Designing a minibinder against protocatechuate 3,4-dioxygenase

The target is the protocatechuate 3,4-dioxygenase beta subunit from Alphaproteobacteria, or possibly one domain of it.

Target sequence: MTLLNRRRLILASPVLLAAPALLCRPAVAQAVRTPSQMEGPYYPRAIPADADADLLRVAGQPGPARGVPLLLEGVVRAADGSALPGARVEIWQADDQGIYLHPEDARLAERDAAFQGFGRTVADGAGRYVFRTIRPGLYPGRTRHIHLRAQPAAGRTALTTQVYFPNEPGNDSDPLLRRMANDQRALLTARVAPADGGLRADFDIFLA

Starting binder sequence: DKEKYEKIFEEIKKLLEKYKNKLKKSPEGYKIYKASVDFAQEFDVNQEKDYEILLELYEKLKKILQ

In silico complex, binder last:
Amino acid sequence: MTLLNRRRLILASPVLLAAPALLCRPAVAQAVRTPSQMEGPYYPRAIPADADADLLRVAGQPGPARGVPLLLEGVVRAADGSALPGARVEIWQADDQGIYLHPEDARLAERDAAFQGFGRTVADGAGRYVFRTIRPGLYPGRTRHIHLRAQPAAGRTALTTQVYFPNEPGNDSDPLLRRMANDQRALLTARVAPADGGLRADFDIFLA
Amino acid sequence: DKEKYEKIFEEIKKLLEKYKNKLKKSPEGYKIYKASVDFAQEFDVNQEKDYEILLELYEKLKKILQ
């Protein structure tokens, strides 16, 4: 019996890198919450029965809507970052001319009839939502924005807020955006990039 | 002080209501009107950053209503 067998047992036993507990630990949870903002006056009074996630087409209208196509997408998350499948998401926005689908918009008769103006969808099993829309036109007195509402599948208060665009000249003068601290503005500002046929905006939503 | 800014806020609301139609007649008046109406819905007297915005809107309203 040789000492080599004892050495093999000793050398074969320890992996000195026990499980890297830091790699297996969940990140320290920090509450991240998308800041709320006012609904504003133009949430639709009557939601079309055919409202969907494709704002570029309206049943019975020649399409598509005018403007720069925008794919708005992201993940609906709880404050700890976990996905929220089944969350309901709604958007409403001005058309390419800056006109809302609302009787209180003085320019309603000039609005693009091919633009749906309101969309709704349900986040998938990964918590992802997607809208086909346009980059909204400029509404007077405000920087470029999209209104958004999100609600988890079960029992929680809806978040109502506004999604902003980076590098807009109006972002520094907009009274609703400039009142916010920079880290809060960042949570309301989509990441925007060129995409085939238009733009892509990434906007994650952190619910309470 | 908070009371000062609360009084300015009430005056802005009065101006917006009284001169709504006059403000809407010009592009610049309309921009100031809509910005002021929207900001009024968010105004928080406990937030110091809101005071500067409130004063800017008030001065713009007074100037255009001259």

All structures and binding changes here come from a model's assessment of each variant, not from measurement.

Phe39, in the binder's second helix, rests against the target's Pro175. What happens on changing phenylalanine 39 to valine?

Prediction: The calculation disfavors this design, so the starting binder remains the parent sequence, the one on which the next substitution is made. The model cannot place the variant on the target with confidence. Valine is hydrophobic but short, and it probably cannot replace the broad face that an aromatic ring offers to proline.

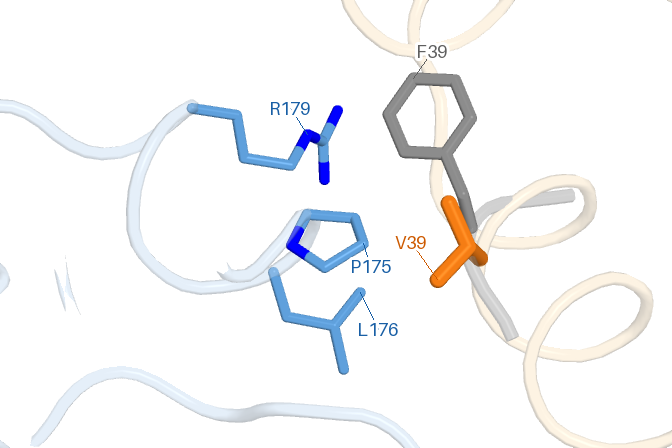
Phenylalanine 39 to valine, with the old side chain in gray, the new one in orange, and target residues Pro175, Leu176 and Arg179 in blue. In every panel, a dashed line is a polar contact in that particular model; some don't hold up in repeat predictions, and the text doesn't count them.

In the binder's third helix, Ile53 lies against the target's Pro175, Arg178 and Arg179. How does isoleucine 53 to valine fare?

Prediction: By the model, the design is less likely to bind, and Ile53 stays. No reliable bound arrangement emerges. Valine is only one carbon smaller, which suggests that isoleucine's extra reach matters for meeting the proline and the nonpolar stems of the arginines.

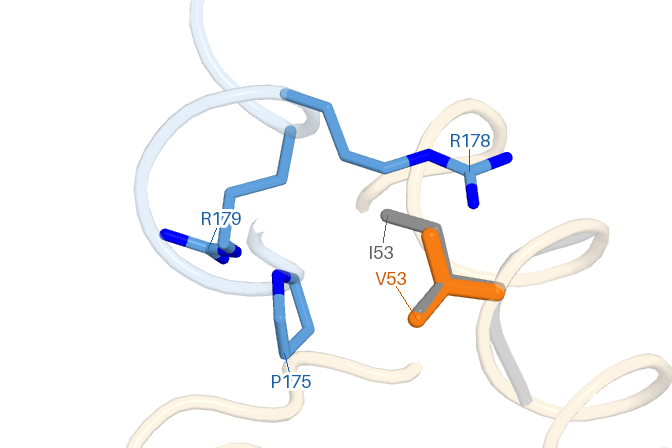
Isoleucine 53 to valine, overlaid on the parent's pose, with target residues Pro175, Arg178 and Arg179.

Gln41, in the binder's second helix, touches the target's Met38. What is the effect of changing glutamine 41 to tryptophan?

Prediction: The substitution is disfavored by the calculation and is dropped. The binder's position becomes uncertain. Aromatic rings often pair well with methionine, but this site may lack room for such a large, rigid one.

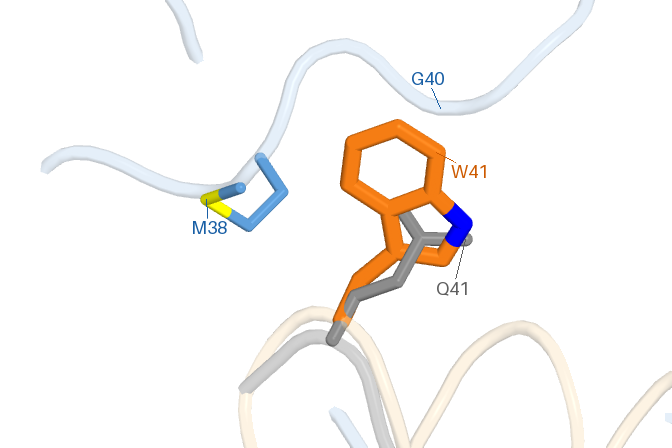
Glutamine 41 to tryptophan, with target residues Met38 and Gly40.

The binder's neighboring Glu42 contacts the target's Met38, Leu176 and Arg179. It forms a hydrogen bond to the backbone of Met38, and both a salt bridge and a backbone hydrogen bond with Arg179. What follows from glutamate 42 to phenylalanine?

Prediction: Binding becomes less likely in the model, and the parent sequence is unchanged. There is no dependable complex to inspect. A plausible cause is that phenylalanine offers neither a negative charge for the arginine nor side-chain oxygens for hydrogen bonding.

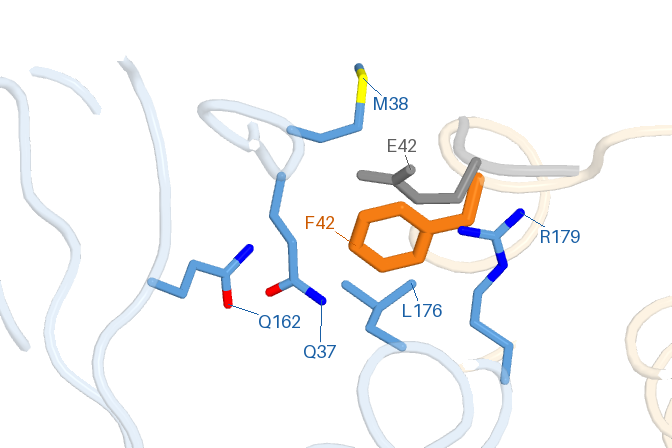
Glutamate 42 to phenylalanine, overlaid on the parent's pose, with target residues including Met38, Leu176 and Arg179.

Asp38, also in the binder's second helix, sits against the target's Arg142 and forms a salt bridge with it. How does the model respond to aspartate 38 to phenylalanine?

Prediction: The calculation strongly favors this design, which becomes the parent sequence. Phe38 still touches Arg142 and also reaches the target's Met38, Pro41, Tyr139 and Leu176. The salt bridge is gone, as is the hydrogen bond from binder Glu42 to the backbone of target Met38. The ring appears to fill a largely hydrophobic hollow, burying enough surface to outweigh both losses. A residue paired with a charge can have mostly nonpolar surroundings, so its whole neighborhood is worth examining.

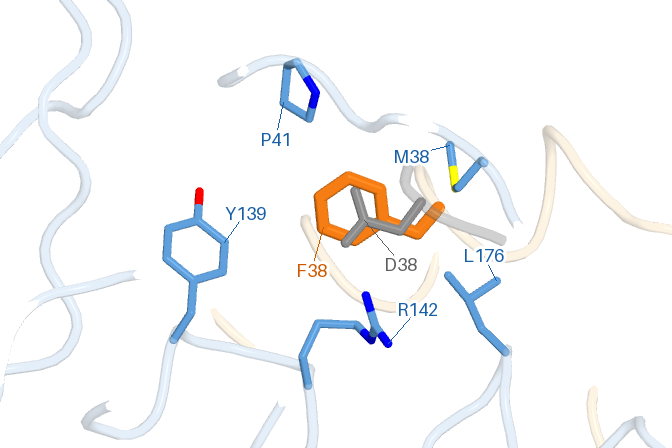
Aspartate 38 to phenylalanine, with target residues Met38, Pro41, Tyr139, Arg142 and Leu176.

One helical turn away, the binder's Ala35 nestles against the target's Gly141 and Pro175. What does alanine 35 to glutamine do?

Prediction: The model rates this design less likely to bind than its parent, so alanine is kept. Gln35 touches the same target residues, and the contacts alone do not explain the result. Perhaps a longer, polar side chain is costly to fit here when it gains no new partner.

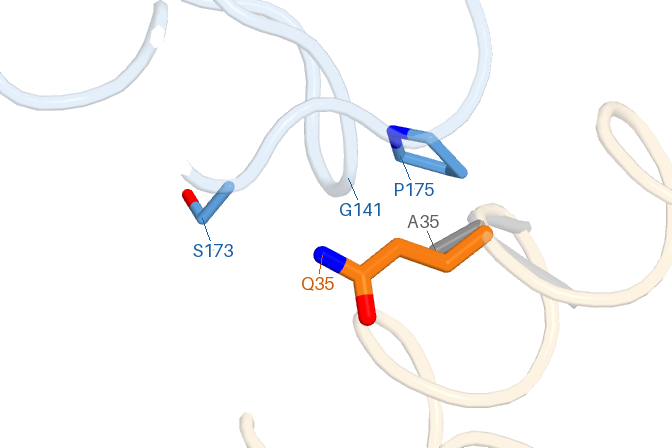
Alanine 35 to glutamine, with target residues Gly141, Ser173 and Pro175.

With Phe38 beside it, the binder's Phe39 still leans on the target's Pro175. What comes of changing phenylalanine 39 to leucine?

Prediction: This substitution is strongly disfavored by the calculation, and Phe39 remains. The model finds no convincing placement for the variant. Since valine and leucine both fall short, hydrophobicity alone seems insufficient, and the ring's size or flat shape probably matters.

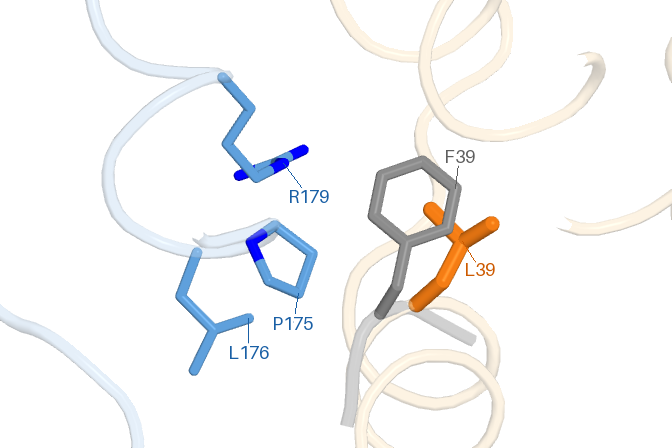
Phenylalanine 39 to leucine, overlaid on the parent's pose, with target residues Pro175, Leu176 and Arg179.

In the current parent, Glu52 of the binder's third helix forms a salt bridge with the target's Arg178. How does glutamate 52 to tyrosine compare?

Prediction: The design is much less likely to bind, by the model, and is set aside. Tyr52 makes no consistent contact with the target, although binder Lys49 gains a hydrogen bond to the backbone of target Arg178. That bond apparently cannot make up for the lost charge pairing.

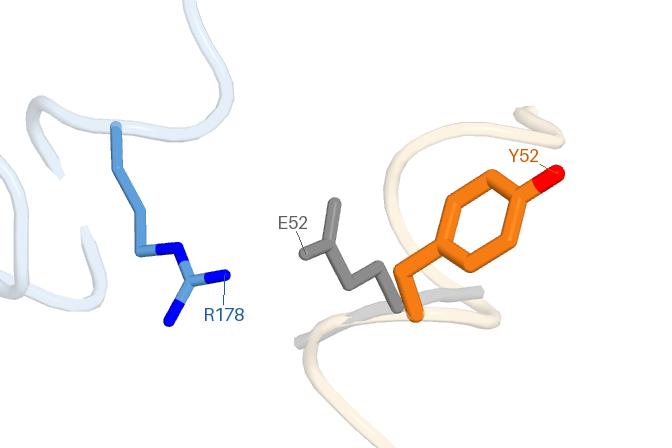
Glutamate 52 to tyrosine, with target residue Arg178.

Lys31, in the binder's second helix, lies against the target's Pro140. What happens with lysine 31 to methionine?

Prediction: The calculation disfavors it by a wide margin, leaving the parent sequence as it is. The variant has no trustworthy bound structure. Methionine resembles lysine's long stem but lacks its charged tip, so the tip may matter, though the proline contact does not show why.

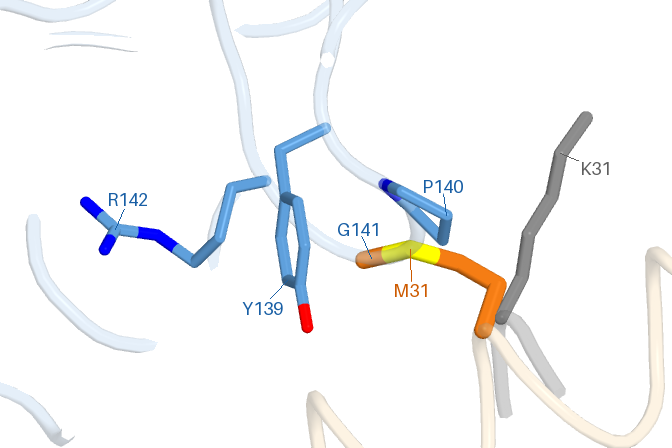
Lysine 31 to methionine, overlaid on the parent's pose, with target residues Tyr139, Pro140, Gly141 and Arg142.

The binder's Glu42 now touches the target's Leu176 and Arg179, retaining its salt bridge and backbone hydrogen bond with the arginine. What is the result of glutamate 42 to leucine?

Prediction: Modelled binding becomes far less likely, and glutamate is retained. The model is unsure where this binder sits. Leucine, like phenylalanine earlier, removes the negative charge, supporting the inference that this position needs to pair with Arg179.

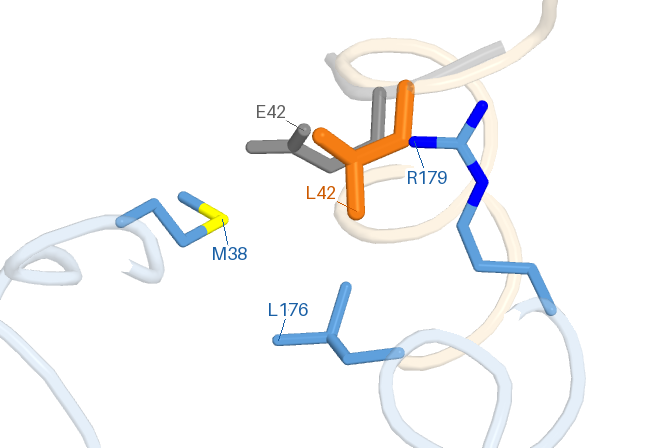
Glutamate 42 to leucine, with target residues Met38, Leu176 and Arg179.

From the binder's third helix, Asp50 also forms a salt bridge with the target's Arg179. How does aspartate 50 to tryptophan turn out?

Prediction: The design is heavily disfavored by the calculation and is not carried forward. No well-defined complex results. Lost charge, added bulk or both could be responsible. Trading aspartate for an aromatic residue suits binder position 38, but there may be no comparable hollow for a ring here.

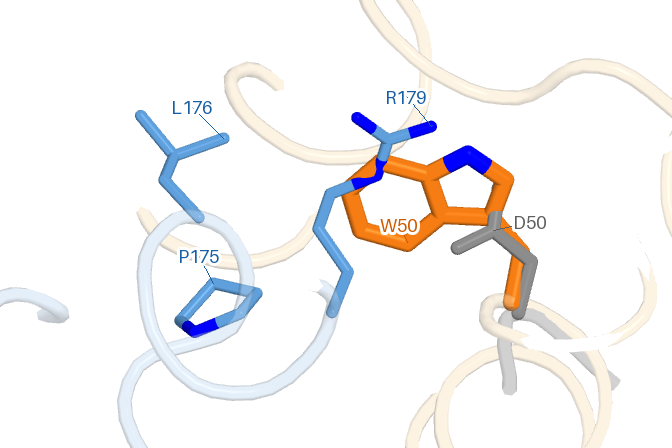
Aspartate 50 to tryptophan, overlaid on the parent's pose, with target residues Pro175, Leu176 and Arg179.

Farther along that helix, the binder's Glu56 makes a salt bridge with the target's Arg178. What does the model make of glutamate 56 to serine?

Prediction: It finds the design much less likely to bind, so Glu56 stays. The variant's placement is unreliable. Serine is short and neutral, so it cannot preserve the salt bridge, and its weaker tendency to form helices may add to the cost.

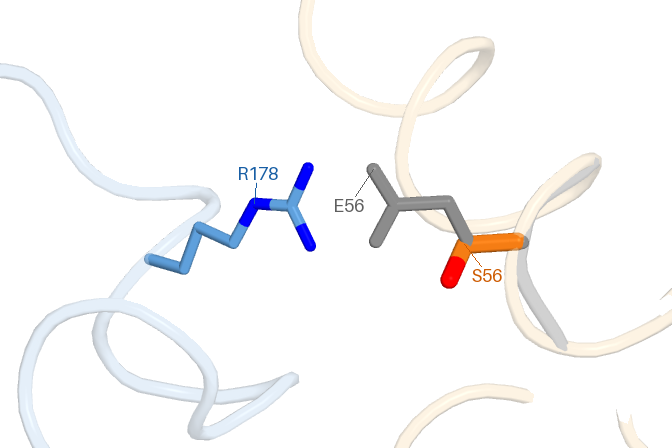
Glutamate 56 to serine, overlaid on the parent's pose, with target residue Arg178.

The binder's Lys31 remains in contact with the target's Pro140. What if the substitution is lysine 31 to tyrosine?

Prediction: Tyrosine is strongly disfavored by the calculation, and the parent sequence keeps its lysine. The model settles on no clear binding arrangement. With both a flexible nonpolar chain and an aromatic ring faring poorly, lysine's charge or its compatibility with water may be important, though the contacts leave this unresolved.

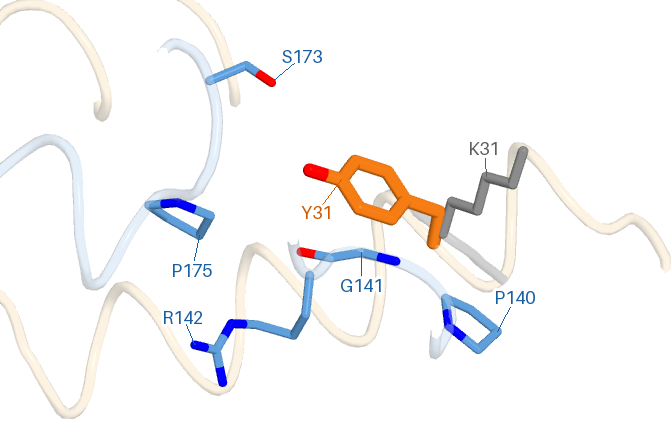
Lysine 31 to tyrosine, overlaid on the parent's pose, with target residues including Pro140, Gly141 and Arg142.

Gln47, in the loop between the binder's second and third helices, forms a hydrogen bond to the backbone of the target's Arg179. What follows from glutamine 47 to asparagine?

Prediction: The design is more likely to bind, by the model, and Asn47 joins Phe38 in the parent sequence. Asn47 only grazes Arg179, and binder Lys49 loses a hydrogen bond to the backbone of target Met180. These changes do not explain the gain. Asparagine readily adopts turn conformations, so it may suit the loop better.

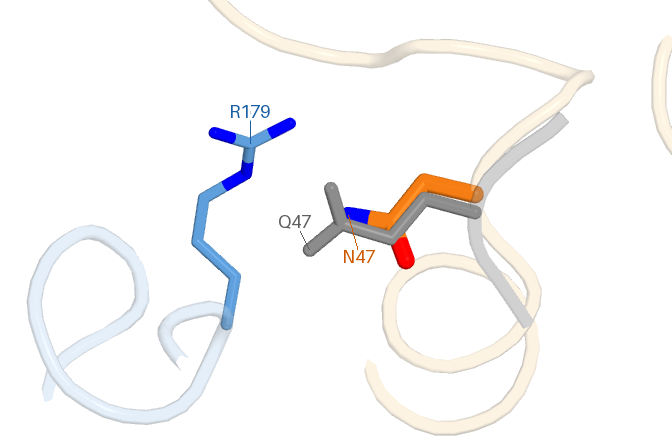
Glutamine 47 to asparagine, with target residue Arg179.

Ile12 sits in the binder's first helix and has no lasting contact with the target. What is the effect of isoleucine 12 to phenylalanine?

Prediction: The calculation favors the substitution, and it enters the parent sequence. Phe12 also stays clear of the target, but binder Asn47 now forms a hydrogen bond to the backbone of target Arg179. The larger side chain may adjust how the helices fit together and so reposition the loop, although the contacts do not establish that link.

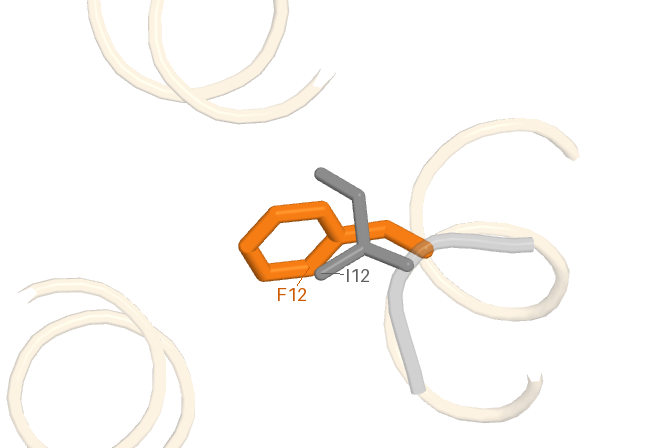
Isoleucine 12 to phenylalanine, with no target residue near enough to be drawn.

The binder's Asn47 thus links its loop to the backbone of the target's Arg179. How does asparagine 47 to phenylalanine fare?

Prediction: By the model, binding is far less likely, and Asn47 is kept. The variant cannot be positioned with any certainty. Unlike glutamine and asparagine, phenylalanine has no amide for hydrogen bonding, and its bulk may fit the loop poorly.

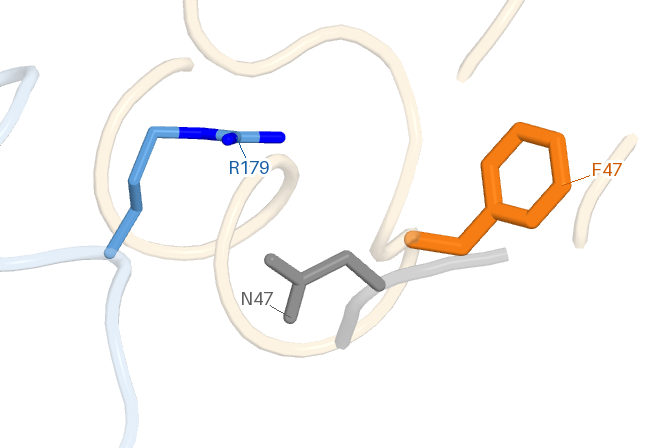
Asparagine 47 to phenylalanine, overlaid on the parent's pose, with target residue Arg179.

The best design overall combines aspartate 38 to phenylalanine, glutamine 47 to asparagine and isoleucine 12 to phenylalanine. The model is confident in its interface and rates it far more likely to bind than the starting binder.

Final binder sequence: DKEKYEKIFEEFKKLLEKYKNKLKKSPEGYKIYKASVFFAQEFDVNNEKDYEILLELYEKLKKILQ

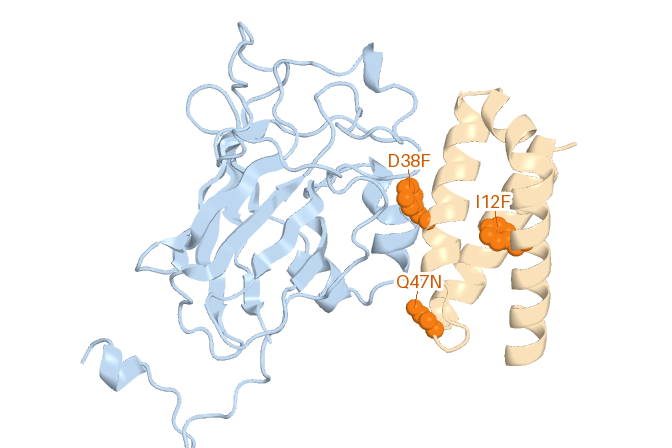
The whole final complex, with the target in pale blue, the binder in pale orange, and side chains that differ from the start as orange spheres.

Against this target, the predictions favor a binder with a hydrophobic center bordered by acidic side chains. In the center, binder Phe38 fits among the target's Pro41, Tyr139, Arg142 and Leu176, while binder Phe39 covers target Pro175. A small alanine suits binder position 35, and isoleucine at 53 lies along the target's Arg178 and Arg179. At the border, binder Glu42 and Asp50 pair with target Arg179, and binder Glu56 with target Arg178. Glutamate is also preferred to tyrosine at binder position 52, although its salt bridge is not among the final contacts.

Elsewhere in the binder, the predictions favor lysine at 31 beside target Pro140, glutamine at 41 beside target Met38, asparagine in the loop at 47, and phenylalanine at 12, away from the interface. They disfavor shrinking Phe39 or Ile53, putting larger residues at 35 or 41, placing a bulky ring at 47, and giving up the charge of Lys31 or of the acidic residues that face the target's Arg178 and Arg179.